Client: The target is an AMMECR1 domain-containing protein from Myxococcia, possibly just one domain: MSLCLEPPMSSFVPLSSEEQATLLQFARDTVYAHVLEQALPVLTGAAFTQNGAVFVTLRLRDGALRGCIGRFSWESPLWEAVRDMAIQAACHDPRFAPVRQDELDDLVFEISVLTPPQPFDGSLVIGRDGLIVSARKRRGVLLPQVASERGWDLVTFLEQTCRKAGLPGDTWRDEKCDVLVFQADVFEEHL

The starting design is a 63-residue minibinder: MKKYKYYKLKFGDNDYYVMLDENGEAVAIYEVPDESGEHLEGLEEYYEELIKELKEELKKELQ

Structure prediction before any mutation:
Amino acid sequence: MSLCLEPPMSSFVPLSSEEQATLLQFARDTVYAHVLEQALPVLTGAAFTQNGAVFVTLRLRDGALRGCIGRFSWESPLWEAVRDMAIQAACHDPRFAPVRQDELDDLVFEISVLTPPQPFDGSLVIGRDGLIVSARKRRGVLLPQVASERGWDLVTFLEQTCRKAGLPGDTWRDEKCDVLVFQADVFEEHL
Amino acid sequence: MKKYKYYKLKFGDNDYYVMLDENGEAVAIYEVPDESGEHLEGLEEYYEELIKELKEELKKELQ
């Protein structure tokens, strides 16, 4: 008799509104410290030490994109991921020059926290759920808004995620294809 | 200030920028159509073959 144990899926406890505000302030303090060449802050607390995947988005007050970098990995504590991605978005986004000191007060911070992926069970909610498709050492990821902005139905969303991975559009029907679903919890500063 | 080199490539139906550090190591991947950048750390298994194929393509072009 063999014991069949599935590894536990990573779990994530959603942040409260106050924890979201704290994390946004932490991202801001990180970028300020980095640009001003000061010691980087740290963040403690159970909510922030859980592993998490994030994207940090910087916009100017007029709404113009200034940087957006994320990491699709649940291998780091949330606070550390936010610190790293805030610096990447501010200073290492190849589309933009590094943020200058005189721009700091014009930035608006947004954080997207991605839930750990769960197996696709045959349904999802367009506009809420994102997709990850993995097969043949290929991986494709589409964020929730990609499908809703394009008016896609579920089958189209699955097909396009396969094509994003460089796979035939029907690959998601293959038993060997791993299809995962995730959500993004997006919050931004109110300035 | 560190200087990074960016190599634009097409893989499947998508365009990518791969950010290389001063040692020529891939440290981030950015997907042009999504406007968001994806940092490579934690995803190496999915991008190792892509980066390997890129390096082979670059060797062919230098011949």
């Amino acid at each position: 008799m063999s014991l069949c144990l599935e590894p536990p899926m990573s779990s994530f406890v959603p942040l409260s509104s106050e924890e979201q505000a704290t994390l946004l302030q932490f991202a801001r303090d990180t970028v300020y410290a980095h640009v001003l060449e000061q010691a980087l802050p740290v963040l403690t607390g159970a909510a922030f030490t859980q592993n998490g995947a994030v994207f940090v988005t910087l916009r100017l007050r007029d709404g113009a994109l200034r940087g957006c970098i994320g990491r699709f990995s649940w291998e780091s504590p949330l606070w550390e991921a936010v610190r790293d991605m805030a610096i990447q978005a501010a200073c290492h986004d190849p589309r933009f020059a590094p943020v200058r000191q005189d721009e700091l007060d014009d930035l608006v911070f947004e954080i997207s926290v991605l839930t750990p992926p769960q197996p696709f069970d045959g349904s999802l909610v367009i506009g809420r759920d994102g997709l990850i498709v993995s097969a043949r050492k290929r991986r494709g990821v589409l964020l929730p808004q990609v499908a809703s902005e394009r008016g896609w139905d579920l089958v189209t969303f699955l097909e396009q995620t396969c094509r994003k991975a460089g796979l035939p559009g029907d690959t998601w029907r293959d038993e060997k294809c791993d299809v995962l679903v995730f959500q993004a919890d997006v919050f931004e500063e109110h300035l | 200030m560190k200087k990074y080199k960016y190599y634009k490539l097409k893989f499947g139906d998508n365009d990518y920028y791969v950010m290389l550090d001063e040692n020529g190591e891939a440290v981030a991947i950015y997907e042009v159509p999504d406007e968001s950048g994806e940092h490579l750390e934690g995803l190496e298994e999915y991008y190792e073959e892509l980066i390997k194929e890129l390096k082979e393509e670059l060797k062919k072009e230098l011949q």

What is the site like?

Consultant: Target strands supply F55, C68, I69 and G70, with Q88, H92, P94 and V146 in helices and loops. The site is rich in basic residues, including R59, R71, R95, R139, R150 and K164. All structures and binding effects here are computed, not measured.

Client: The first trial is L43->D, in a binder loop. The starting design has no reliable pose, so the leucine's contacts are unknown.

Consultant: Predicted affinity rises, and this becomes the parent. D43 makes no consistent contact with the target, so contacts leave the gain unexplained.

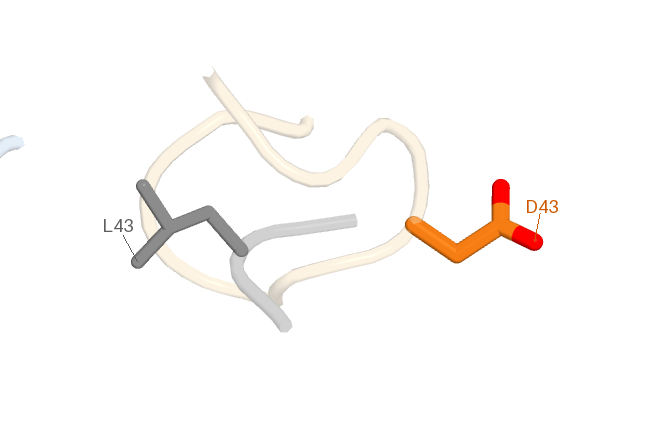
L43->D, with the old binder overlaid on the new pose and no target residue near enough to draw; close-ups show old side chains gray, new ones orange and target residues blue. Dashes in these pictures mark polar contacts in a single prediction; the text follows the consensus of the predictions, so the two can differ.

Client: What about P33->L/H39->L/E41->Y? Strand residue P33 grazes target K164. H39, on the next strand, rests against target M85 and Q88 and bonds backbone to backbone with G70. Loop residue E41 forms a salt bridge with target R71.

Consultant: The modelled interface improves greatly, and this is the new parent, retaining D43. L33 packs against target V146, L39 keeps G70 and Q88, and Y41 lies against R71 and S73, hydrogen-bonding to the latter. Binder Y17, Y30 and E31 also gain contacts. Added nonpolar packing probably helps, but no single edit can be credited.

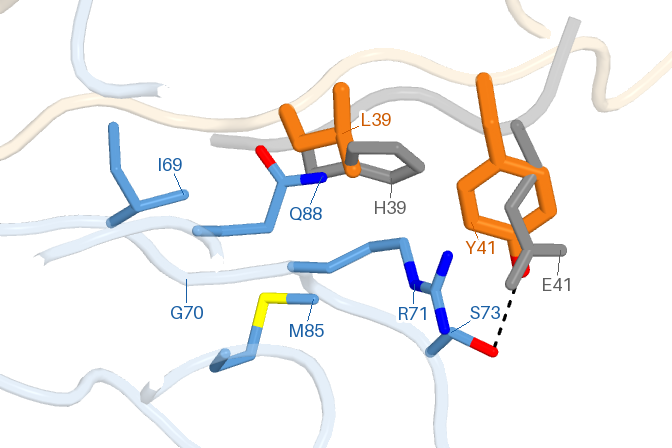
H39->L/E41->Y beside target G70, R71, S73, M85 and Q88.

Client: And D34->E? This loop aspartate pairs with target R150, close to the like charge of E149.

Consultant: Computed binding goes down. The pose shifts, E34 only brushes target R95, and binder L33 leaves V146. The shorter acid seems better placed to reach R150.

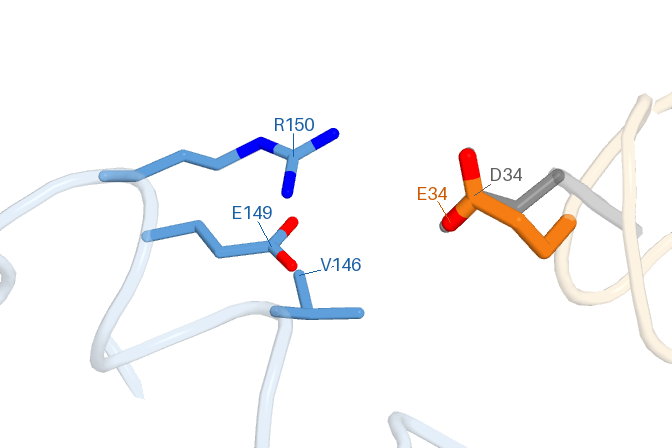
D34->E near target V146, E149 and R150.

Client: E44->K reverses a loop charge with no lasting target contact. What happens?

Consultant: It is predicted to destabilize the complex. K44 finds no steady partner either, and binder L33 loses target V146. Direct contacts don't explain this, though extra positive charge may be unwelcome near a basic site.

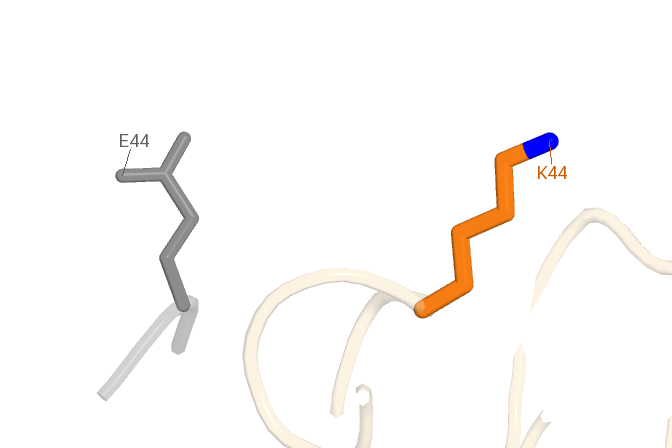
E44->K, with the old binder overlaid on the new pose and no target residue close enough to show.

Client: Take L9->I/Y17->W/Y46->E. Strand residue L9 has no regular target contact, strand residue Y17 leans on target P94 and R95, and loop residue Y46 on S134 and R139.

Consultant: Predicted affinity falls sharply, and no dependable pose remains. Two packing tyrosines change together, so this trial alone cannot apportion the loss.

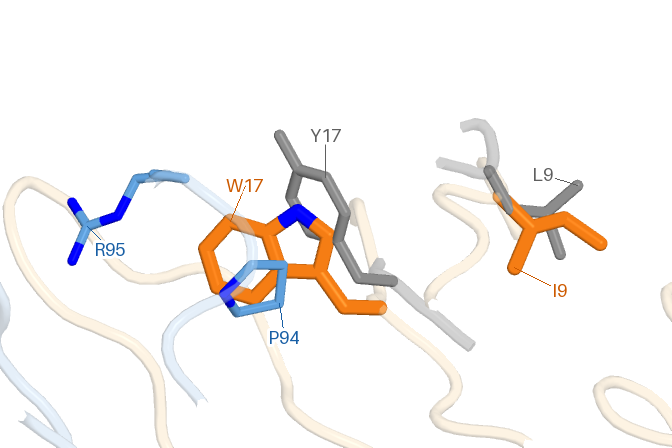
Y17->W/L9->I, with target P94 and R95.

Client: Then Y17->W alone, changing the ring against target P94 and R95?

Consultant: The modelled interface deteriorates badly. W17 keeps P94 but loses R95, and binder E35 loses its salt bridge to target R59. The larger ring probably disturbs the neighboring contacts.

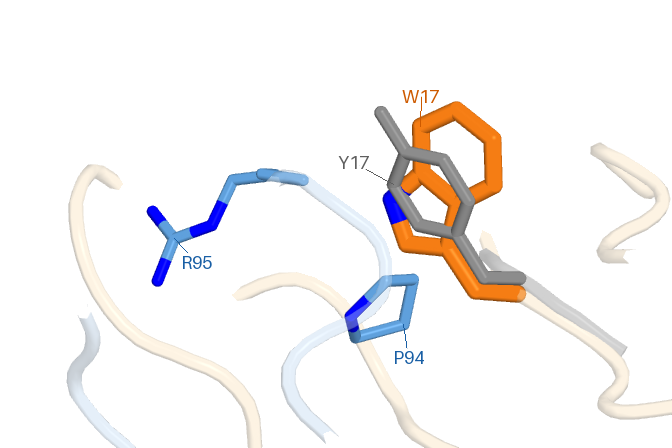
Y17->W beside target P94 and R95.

Client: How about Y17->W/E38->K/D43->L? Besides Y17 on target P94 and R95, strand residue E38 touches F72 and pairs with K164. In this parent, D43 pairs with target R139.

Consultant: Computed binding goes down steeply. In a shifted pose, W17 touches both partners, K38 meets target F55, C68 and L143, and L43 has no stable contact. Losing two salt bridges plausibly adds to the tryptophan's cost.

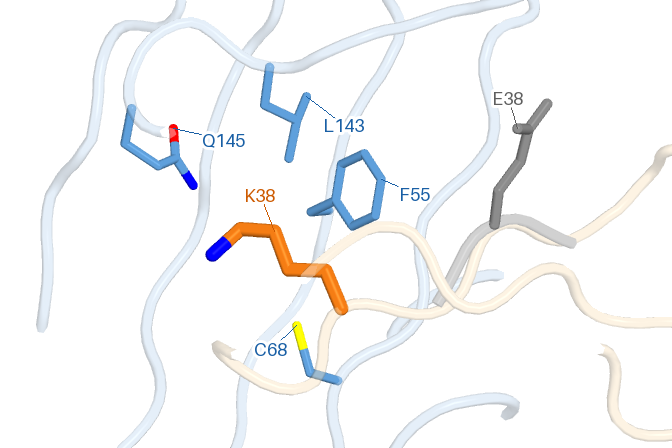
E38->K near target F55, C68 and L143, with the old binder overlaid on the new pose.

Client: Consider Y17->W/S36->D/E38->K. Strand residue S36 sits against target F55, while Y17 touches P94 and R95, and E38 touches F72 and K164.

Consultant: These edits are predicted to destabilize the complex severely. No trustworthy pose emerges, so there are no new contacts to interpret. Y17->W is costly by itself, and the others' shares are unclear here.

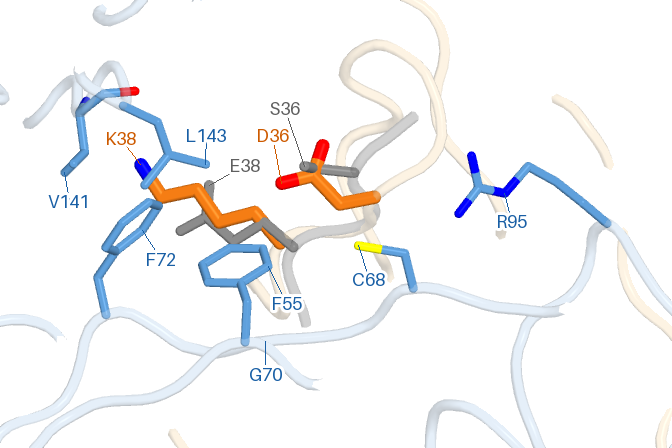
S36->D/E38->K overlaid on the parent's pose, near target F55, F72 and R95.

Client: What does E38->K do alone, replacing the acid that pairs with target K164?

Consultant: Predicted affinity falls a long way. K38 still touches target F72, but the salt bridge is gone, and binder Y17 and V32 lose R95. An attraction to K164 has probably become a repulsion.

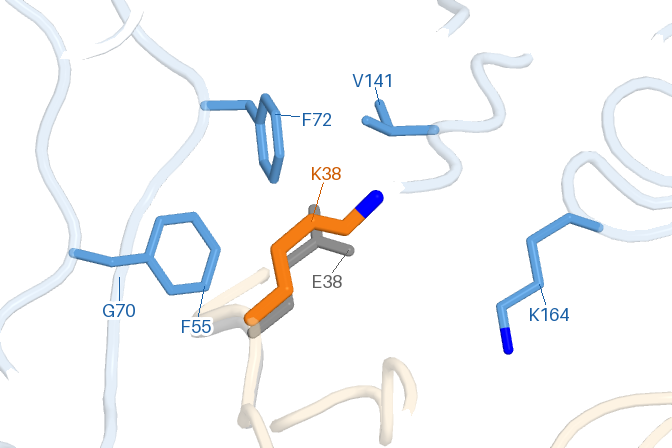
E38->K with target F55, F72 and K164.

Client: And Y46->E alone, where the ring lies against target S134 and R139?

Consultant: The modelled interface deteriorates. E46 keeps R139 but loses S134, and a new salt bridge from binder D43 to target R71 doesn't compensate. The ring's broad surface seems more useful here than a negative charge.

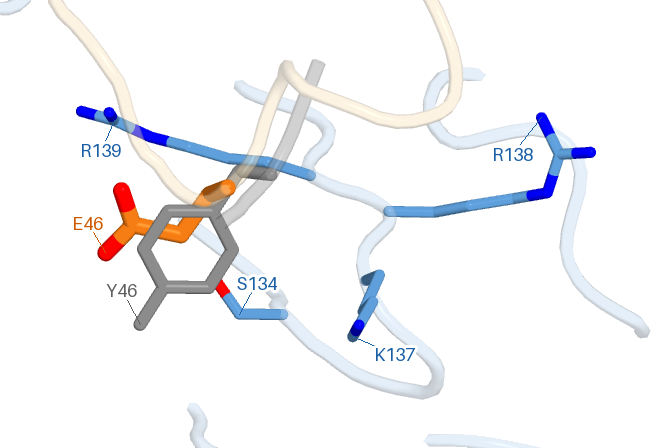
Y46->E near target S134, K137, R138 and R139.

Client: Next is Y30->H/L39->Y/Y46->G. Strand residue Y30 packs against target I69 and P94 and hydrogen-bonds to Q88 and the H92 backbone. L39 contacts G70 and Q88, and Y46 contacts S134 and R139.

Consultant: Computed binding goes down markedly, and the pose moves. H30 keeps only I69, Y39 loses the backbone bond to G70, and G46 merely skims target K137, R138 and R139. Three anchors appear to loosen at once, in unknown proportions.

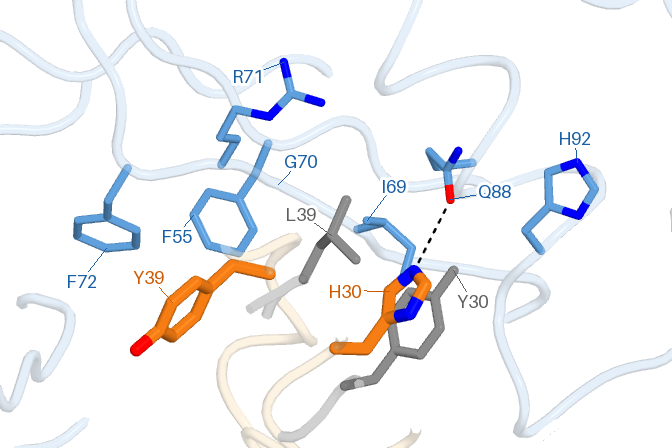
L39->Y/Y30->H near target I69, G70, Q88 and H92.

Client: What of Y17->L/E38->Q/L39->D? The old residues meet target P94 and R95, F72 and K164, and G70 and Q88, respectively.

Consultant: Predicted affinity falls substantially. L17 keeps both partners, and D39 keeps G70 while bonding to target R71 and Q88. However, Q38 lacks the K164 salt bridge, and binder Y6 and Y30 lose their bonds to target H92. The new polar contacts apparently cannot offset the losses, though no edit is isolated.

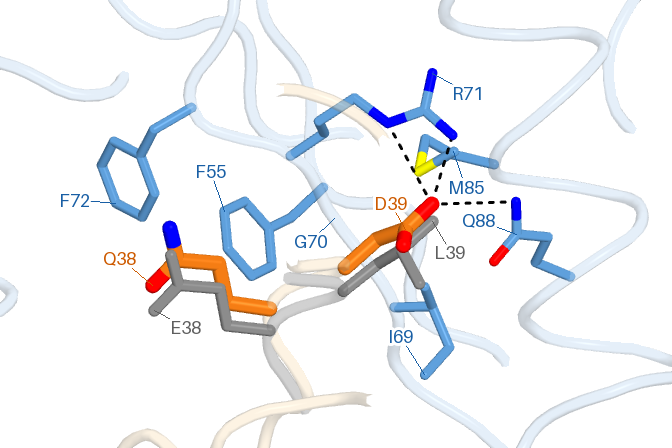
L39->D/E38->Q near target G70, R71, F72 and Q88.

Client: Would E38->R work in place of the glutamate on target F72 and K164?

Consultant: It is predicted to destabilize the complex, though less than lysine. The pose shifts, and R38 lies against target F55, C68 and L143 and pairs with E110. That alternative salt bridge may partly repay the loss of K164.

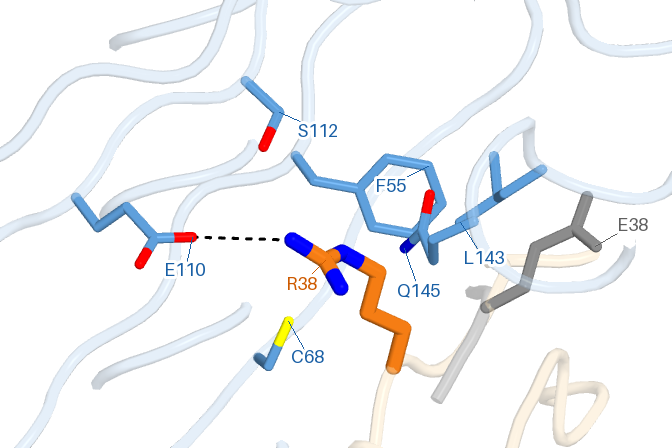
E38->R near target F55, C68, E110 and L143, with the old binder overlaid on the new pose.

Client: D43->L restores the starting residue where the parent pairs with target R139. How does it fare?

Consultant: Computed binding goes down. L43 hardly reaches R139, and in the shifted pose binder E31 pairs with that arginine and leaves target K164. The aspartate probably helps hold this parent in position.

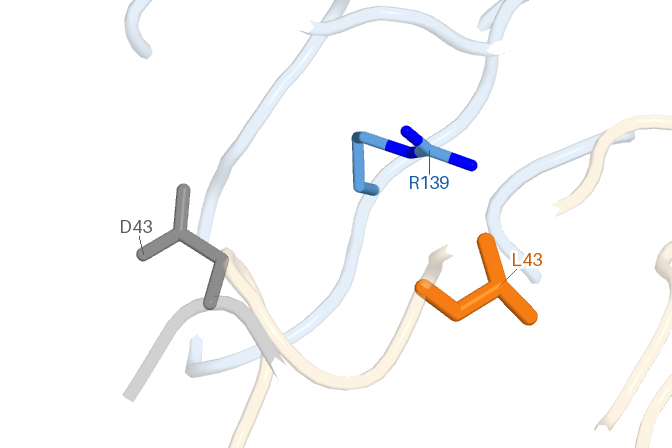
D43->L by target R139, with the old binder overlaid on the new pose.

Client: And Y30->I/E38->D/Y47->H? Y30 contacts target I69, Q88, H92 and P94, E38 contacts F72 and K164, and helix residue Y47 grazes R139 and V141.

Consultant: The modelled interface deteriorates drastically, with no credible pose. Isoleucine cannot make tyrosine's side-chain hydrogen bonds, and aspartate may be too short for K164, but neither explanation is tested separately.

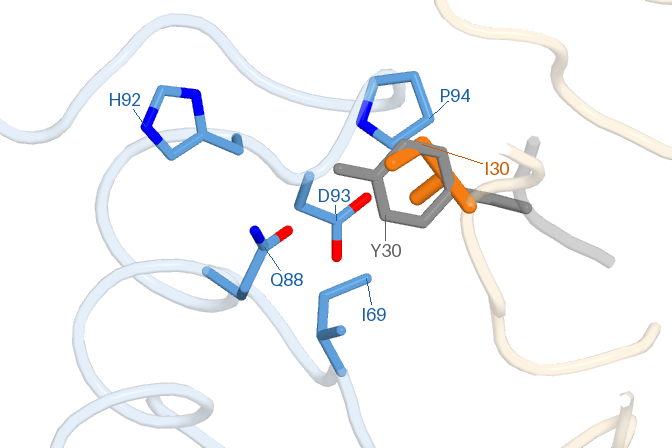
Y30->I overlaid on the parent's pose, near target I69, Q88, H92 and P94.

Client: What about S36->D alone, at the serine against target F55?

Consultant: Predicted affinity falls heavily, and the binder has no well-defined pose. A larger, charged side chain probably fits poorly against that aromatic ring, where it would have to shed water.

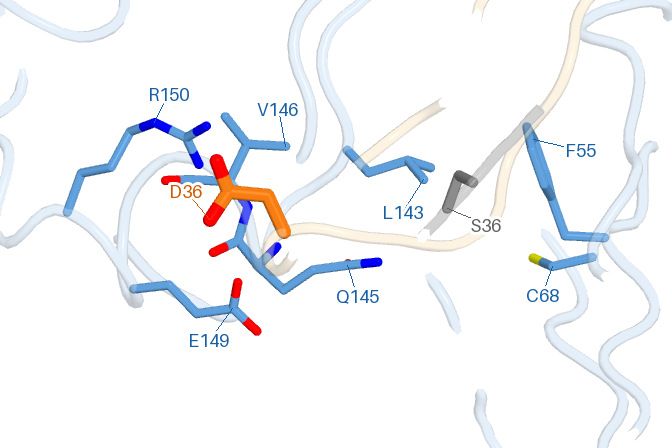
S36->D overlaid on the parent's pose, near target F55, C68 and L143.

Client: Which design is best overall?

Consultant: The parent from the second trial, carrying P33->L/H39->L/E41->Y/L43->D. It has a confidently modelled interface, and computed binding goes up greatly from the start: MKKYKYYKLKFGDNDYYVMLDENGEAVAIYEVLDESGELLYGDEEYYEELIKELKEELKKELQ

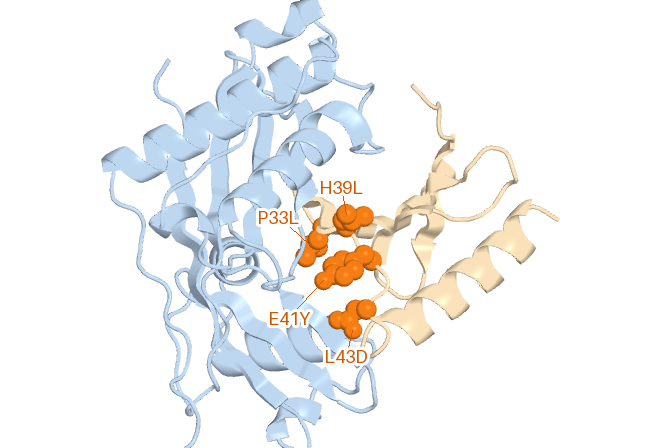
The final complex, with the target pale blue, the binder pale orange and side chains that differ from the start as orange spheres.

Client: So what does this target want from a binder?

Consultant: The predictions favor a strand whose G37 and L39 pair backbone to backbone with target C68 and G70, with a small, neutral residue at binder position 36 against F55.

Around that strand they favor tyrosines: binder Y17 on target P94 and R95, and Y46 on S134 and R139. Binder Y30 at target Q88 and H92, Y41 at R71 and S73, and the leucines at 33 and 39 also carry the interface, though they are never edited singly.

Acids should meet the target's bases, especially binder E38 with K164, D34 with R150 and D43 with R139. The predictions argue against positive charge at binder positions 38 and 44, tryptophan at 17, a longer acid at 34 and leucine at 43. Even on this basic surface, aspartate at 36 and glutamate at 46 are disfavored.